# Reading a minibinder's interface with a GntR-type protein

A lone histidine sits at the end of a helix in our target, an HTH GntR-type domain-containing protein from Oscillospiraceae. Beside it lies a nonpolar patch with polar edges, where an 88-residue minibinder is placed. Every structure here is computed, and every verdict on binding is a prediction drawn from those structures.

Target sequence: MFSVDFMARQPLYEQIYLSAVNLISHGVLAPNEKLPPIRSVASELGINPNTVTKAYQMLEKDGYIYSTVGRGSFVSPNVDKFEERKKNALREVEKSIGTAIECGAGRKEITEILDKALMNGGLL

Starting binder: MRFLSFSRQFQQLILLLIFFLIFLRRGRFRIRRRNFNRFKRDVRRAFRRERRRGGPSPRAIRRFQRLMRRLERRFRESLRRRRRRRRR

Predicted starting complex, target first:
């Protein structure tokens, strides 16, 4: 549930990002609700505003929030549907992996398929 | 967080609670009970896991407990306001 980067040091902007994603994913922050101003978050945390800016930019890039000039940043209206679609898609992936294993597929074969899928997606 | 000396995972839990409180202070939210209960359950589970792994300091534990109490108080306040307004 709570995702923590434990293989390597985790920059503060990633921690802010993960915190926001966690709140959105639990439905605590509802669609179209306004996120706090970047300066307010930075002041409350005692950190450089650029760190919060980077976290908000990552949230927007990944579709969790949207920004409007002069109005601020808001929870994406599609976040609930996005999470449900993702959850269902991951369930189907798990099912297909199970079937492949039943047919004798090994770790290498499954991992190669994942690597190909990520490469064909073109964004990672 | 600046004075807390504990694992990175426990630091993330504290930051998560602080971030939640910042959001509650800066706005009004309609937090559904189911979602809040799920959030609390998951945070407490993570907290227990971190305690088993070598434990946060007593000071860090007190901060976590204080933050959880503040969140619970804010949620209860939001429920009372909604019941008085008879939401649809």
């Amino acid at each position: 549930m709570f995702s923590v980067d434990f293989m390597a040091r985790q920059p503060l902007y990633e921690q802010i990002y993960l915190s926001a994603v966690n709140l959105i994913s639990h439905g605590v922050l509802a669609p179209n609700e306004k996120l706090p101003p970047i300066r307010s978050v930075a002041s409350e945390l005692g950190i450089n505003p650029n760190t919060v800016t980077k976290a908000y930019q990552m949230l927007e890039k990944d579709g969790y929030i949207y920004s409007t000039v002069g109005r601020g940043s808001f929870v994406s209206p599609n976040v609930d549907k996005f999470e449900e679609r993702k959850k269902n898609a991951l369930r189907e992936v798990e099912k297909s992996i199970g079937t492949a294993i039943e047919c004798g597929a090994g770790r290498k074969e499954i991992t190669e398929i994942l690597d190909k899928a990520l490469m064909n997606g073109g964004l990672l | 967080m600046r004075f807390l000396s504990f694992s990175r995972q426990f630091q993330q839990l504290i930051l998560l609670l602080i971030f939640f409180l910042i959001f509650l202070r800066r706005g009004r939210f309609r937090i559904r009970r189911r979602n809040f209960n799920r959030f609390k359950r998951d945070v407490r589970r993570a907290f227990r896991r971190e305690r088993r792994r070598g434990g946060p300091s007593p000071r860090a534990i007190r901060r976590f407990q204080r933050l959880m109490r503040r969140l619970e108080r804010r949620f209860r306040e939001s429920l009372r306001r909604r019941r008085r307004r008879r939401r649809r």

Each candidate is made from the working design, the best so far, and compared with it. Substituted residues always belong to the binder, and the residues they touch belong to the target.

## R8L + F20Y

On the binder's first helix, R8 rests against target Q10, and F20 against L23 and V28. If we make R8L + F20Y, do we lose affinity?

Yes, predicted affinity falls sharply, and no reliable complex emerges. Tyrosine's hydroxyl may suit the nonpolar patch poorly, or losing arginine may be responsible.

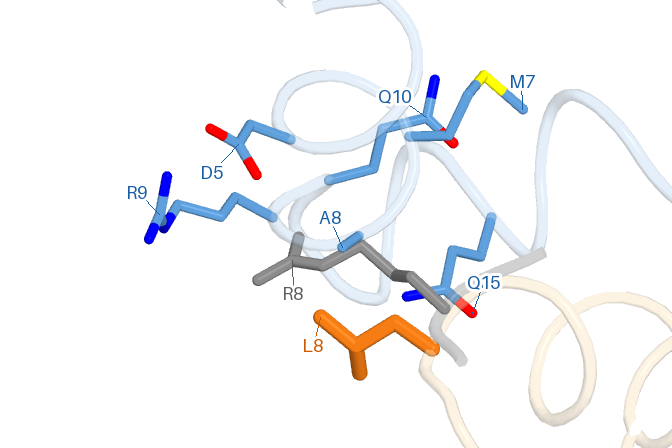
R8L near target Q10 and Q15, with the old side chain gray, the new one orange and target residues blue. Throughout, dashed lines are the polar contacts of just the one model drawn; a bond that most other predictions lack is treated as absent in the text.

## F19M + D42L

F19 covers target I16, S19, A20 and L23, while D42, on the second helix, hydrogen-bonds to H26. Keep or cut this pair?

Cut; modelled binding is much worse, with the binder's placement uncertain. Leucine's side chain cannot supply aspartate's hydrogen bond, though flexible methionine may also contribute.

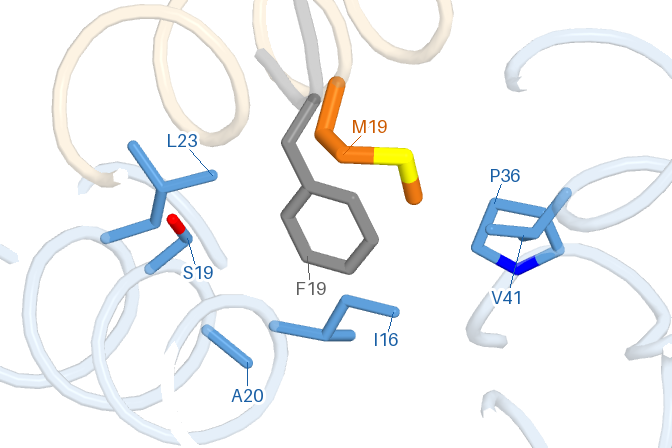
F19M, overlaid on the earlier pose, near target I16, S19, A20 and L23.

## Q12K + R25N

Q12 hydrogen-bonds to target S19 and the backbone of Q15. R25 forms a salt bridge with E44. Does this candidate outperform the working design?

No, it is predicted to fall far short, without a dependable pose. Lysine cannot both donate and accept hydrogen bonds as glutamine does, and neutral asparagine forms no salt bridge. Either could matter.

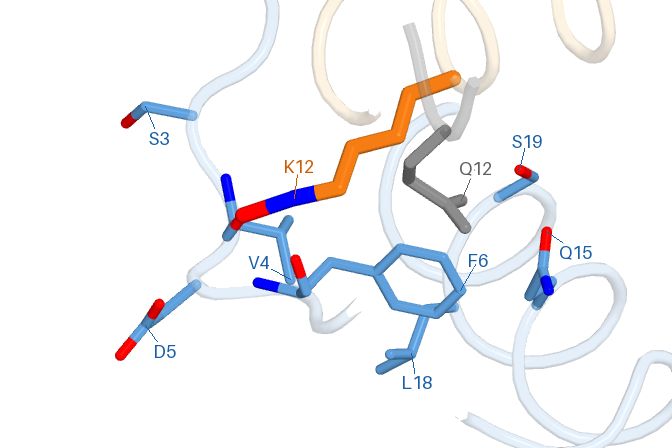
Q12K near target Q15, L18 and S19.

## L13M + F29M

L13 has no lasting target contact; F29, in the loop between the helices, lies against L29 and E33. What is the likely effect of two methionines?

Likely a large loss in binding, with no trustworthy complex. The loop may need its ring, but L13 could matter through the binder's fold.

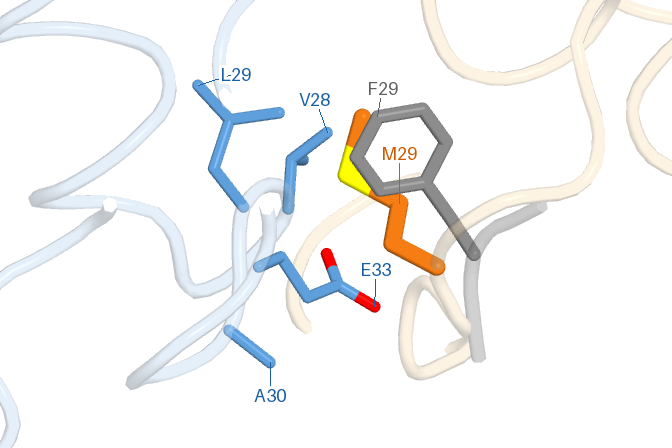
F29M, overlaid on the earlier pose, near target L29 and E33.

## L15T + I31V

L15 leans on target Q15, and I31 in the loop just grazes V28. Does this pair raise binding?

It does, in the prediction, and both substitutions enter the working design. The pose shifts: T15 adds a hydrogen bond to Q15, and V31 settles against V28. A hydroxyl plausibly suits the target's amide, although the two changes share the credit.

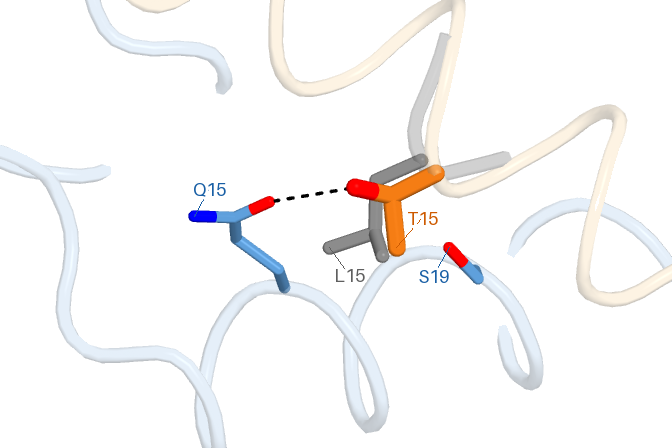
L15T near target Q15 and S19, with the old binder overlaid on the new pose.

## F3Y + F29W + V31A + R53Y

F29 now touches target E33, and V31 touches V28. F3 and R53 have no regular partners. Is this candidate a weaker or stronger binder?

Much weaker, the model suggests, and it cannot be placed with confidence. Enlarging one loop side chain while shrinking another may spoil the fit.

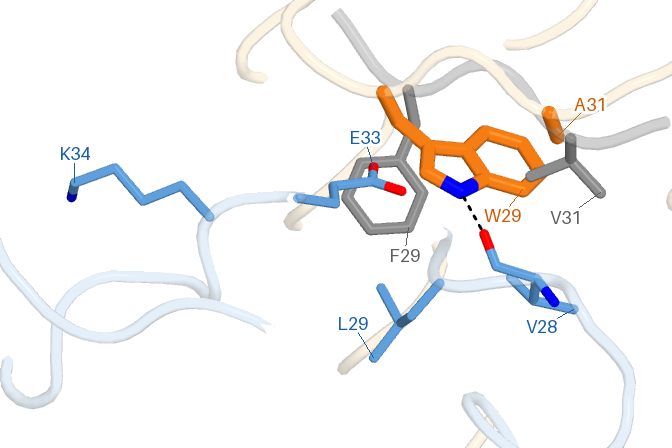
F29W and V31A near target V28, L29 and E33.

## Q12H + T15E + F19A + R30Q

Q12 and T15 hydrogen-bond to target Q15, F19 covers S19, A20, L23 and V41, and R30 brushes E33. Do these substitutions cost affinity?

Yes, a great deal by prediction, leaving no credible pose. Alanine probably leaves a hollow where the ring sat, while two hydrogen-bonding residues change too.

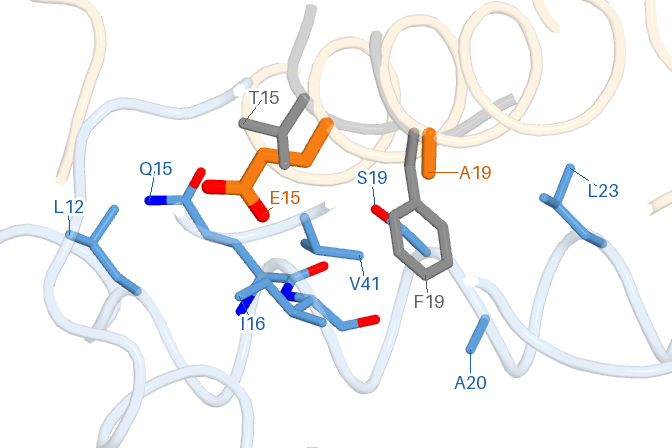
F19A and T15E, overlaid on the earlier pose, near target Q15, S19 and L23.

## Q12V + F23W

Besides its hydrogen bonds, Q12 touches target L18. F23 sits against L29 and P36. What is your call: keep, cut or indifferent?

Cut; computed binding worsens greatly and the arrangement becomes uncertain. Valine lacks a polar tip, and tryptophan may be too bulky here.

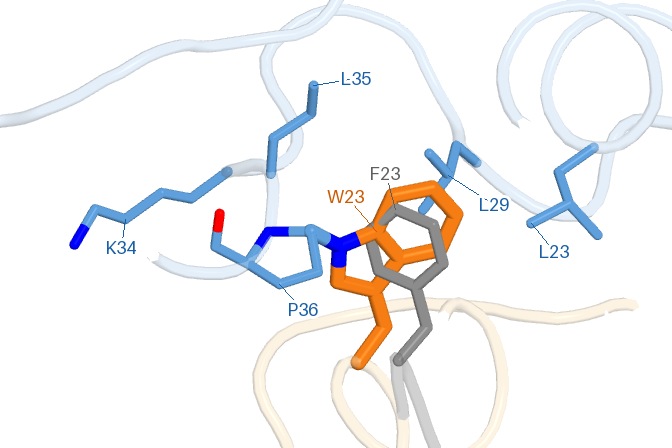
F23W near target L29, L35 and P36.

## S7A + V43T

Neither S7, on the first helix, nor V43, on the second, touches the target consistently. Does this candidate beat the working design?

Yes, it is predicted to, and both substitutions are carried forward. Neither new residue gains a steady contact, but the backbone of binder L16 now hydrogen-bonds to target S19. Alanine may steady the helix; the contacts alone do not explain the gain.

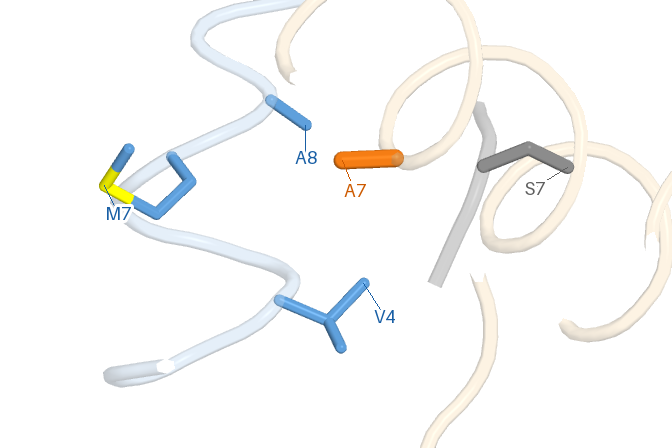
S7A near target V4, M7 and A8.

## L4F + R30N + R38Y + F39L

R38 hydrogen-bonds to the backbone of target H26, and F39 presses on L23 and H26. R30 skims E33; L4 has no stable contact. What effect would you expect?

A large predicted loss. In a shifted pose, Y38 hardly reaches H26, L39 trades H26 for V28, and binder N35 also loses H26. With F4 and N30 making no new contacts, the loosened hold on the histidine is a plausible cause.

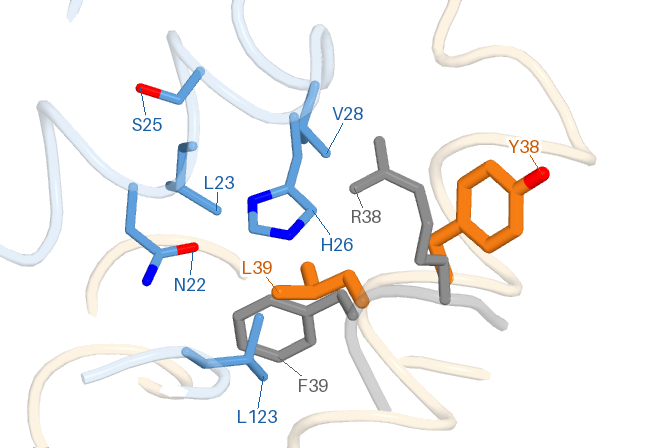
F39L and R38Y near target L23, H26 and V28.

## Q12I + F19Y

Q12 bonds to target Q15 and S19, while F19 now spans S19, A20, L23, P36 and V41. Does this pair strengthen binding?

It doesn't; modelled binding drops steeply, with no convincing complex. Isoleucine gives up the side-chain hydrogen bonds, and tyrosine may bury a hydroxyl among mostly nonpolar neighbours.

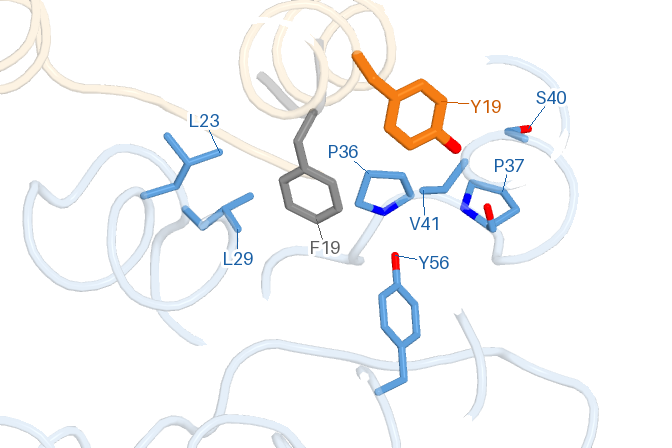
F19Y, overlaid on the earlier pose, near target L23, P36 and V41.

## Q11N + F19L + R25K + R48E

Q11 hydrogen-bonds to target D5, F19 occupies the nonpolar patch, and R25 pairs with E44. R48 has no steady partner. Is this candidate weaker or stronger?

Stronger, by prediction, and all four substitutions join the working design. The pose shifts, L19 fits against I16, S19 and A20, and K25 retains the salt bridge. N11 only grazes Q15, and E48 stays clear.

Binder F23 gains target L35, and R26 gains P36 and S40, while binder I18, I22 and N35 lose L45, P36 and H26, respectively. Compact leucine may let the helix reseat, but its contribution is not isolated.

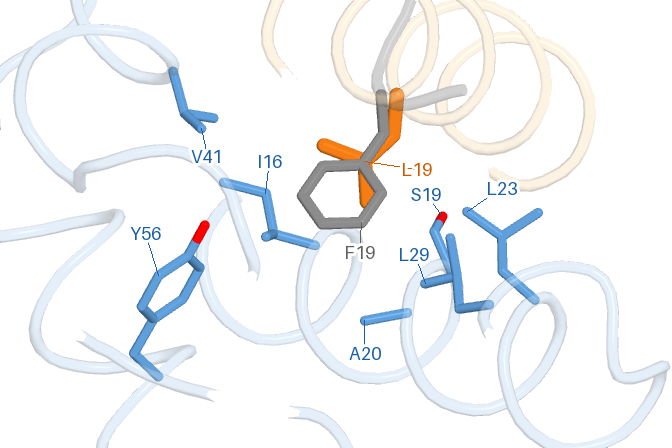
F19L near target I16, S19, A20 and L23.

## T15I + F20D

T15 hydrogen-bonds to target Q15, and F20 covers L23 and V28. If we change both, do we lose affinity?

Yes, expected affinity plunges, and no pose is dependable. Isoleucine lacks the hydroxyl, and aspartate brings a charge to a greasy surface, where shedding water is probably costly.

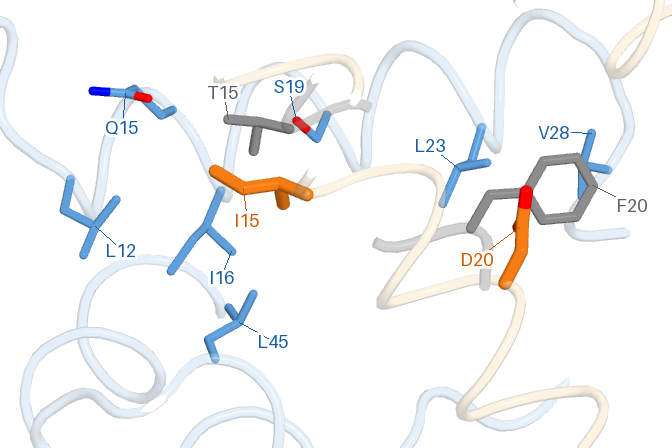
T15I and F20D near target Q15, L23 and V28.

## F20M + K25L

F20 lies on target L23 and V28; K25 pairs with E44. Would you keep or cut these substitutions?

Cut; predicted binding is far worse. M20 retains both neighbours, but L25 scarcely meets E44. The pose shifts, with binder L19 and F23 gaining target L23, F39 gaining V28, and F23 losing L35. The added packing apparently cannot make up for the missing salt bridge or ring.

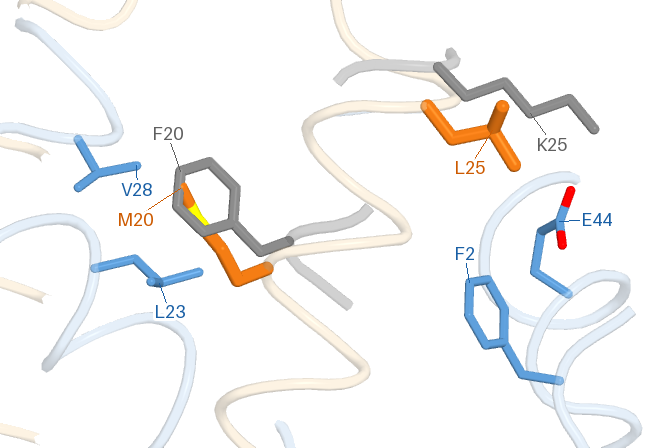
F20M and K25L near target L23, V28 and E44.

## Q12N + N35F + F36M + R38D

N35 and R38 hydrogen-bond to the target backbone at G27 and H26, respectively. Q12 holds Q15 and S19, and F36 brushes V28. Does this candidate outperform the working design?

No, it trails badly in the prediction and has no reliable placement. Asparagine may be too short to replace glutamine, and neither F35 nor D38 normally offers a side-chain hydrogen-bond donor.

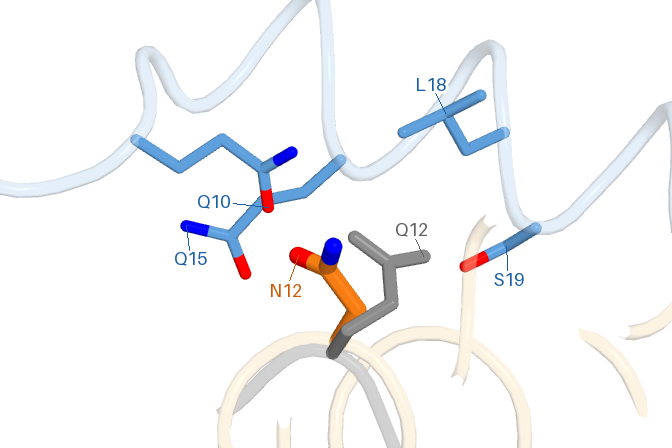
Q12N, overlaid on the earlier pose, near target Q15, L18 and S19.

## T15L + G27V + R38D + F39N

T15 bonds to target Q15, the loop's G27 skims P36, and R38 and F39 both contact H26. What is the likely effect?

Likely a heavy loss in binding, with the complex in doubt. Aspartate may be repelled by carbonyls at the target helix's end, and asparagine offers little nonpolar surface. Losing threonine's hydroxyl or glycine's flexibility could also count.

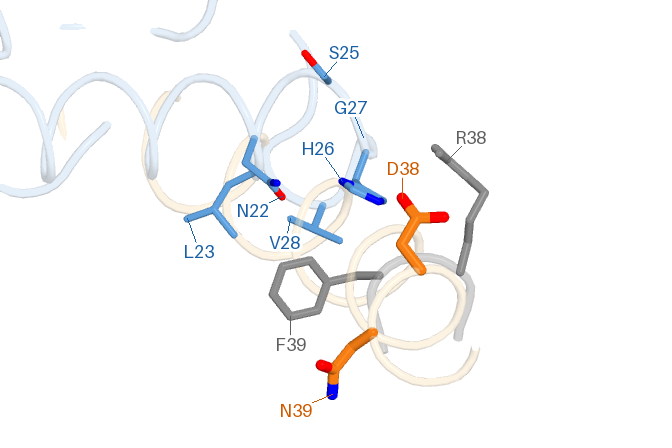
F39N and R38D, overlaid on the earlier pose, near target L23 and H26.

## M1W + Q12R + F23W + F39K

M1 has no persistent contact. Q12 bonds to target Q15 and S19, F23 meets L29, L35 and P36, and F39 meets L23 and H26. Does this set raise binding?

It doesn't; computed binding is much lower, and no pose is trustworthy. Arginine and tryptophan may crowd their sites, while lysine puts charge beside L23.

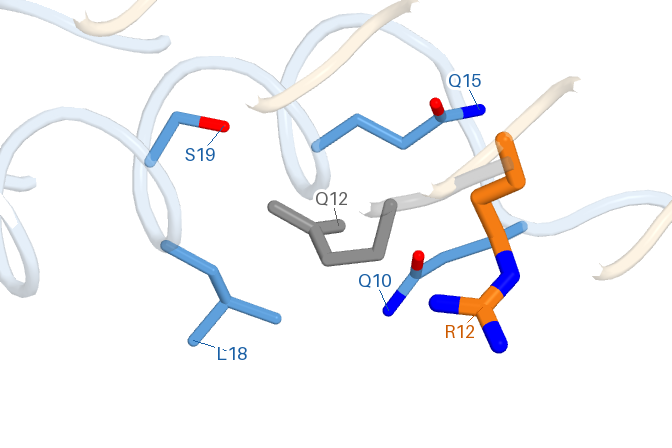
Q12R, overlaid on the earlier pose, near target Q15, L18 and S19.

## What this target wants

The best design carries S7A + Q11N + L15T + F19L + R25K + I31V + V43T + R48E. It is predicted to bind far better than the start, through a confidently modelled interface.

Final binder: MRFLSFARQFNQLITLLILFLIFLKRGRFRVRRRNFNRFKRDTRRAFERERRRGGPSPRAIRRFQRLMRRLERRFRESLRRRRRRRRR

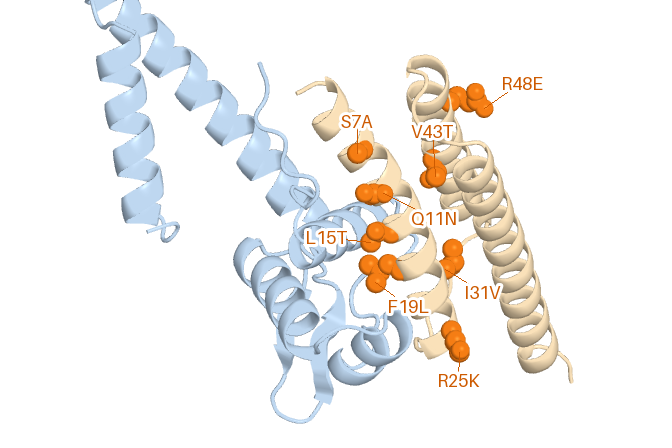
The final complex, with the target pale blue, the binder pale orange and side chains that differ from the start as orange spheres.

The predictions favor a nonpolar core of binder L16, L19, F20, I22 and F23, covering target I16, A20, L23, V28, L29, L35, P36, V41 and L45. Leucine suits position 19, and phenylalanine suits 20 and 23. In the loop, F29 and V31 extend that cover.

Around the core, they favor glutamine at binder position 12 for target Q15 and S19, threonine at 15 for Q15, and positive charges at 25 and 26 for E44. On the second helix, N35 bonds to the target's G27 backbone, while R38, F39 and D42 surround H26.

They argue against replacing Q12, putting polar groups or tryptophan into the core, removing the charge at 25, or loosening the hold on H26. Because substitutions always came in groups, each of these preferences remains an inference.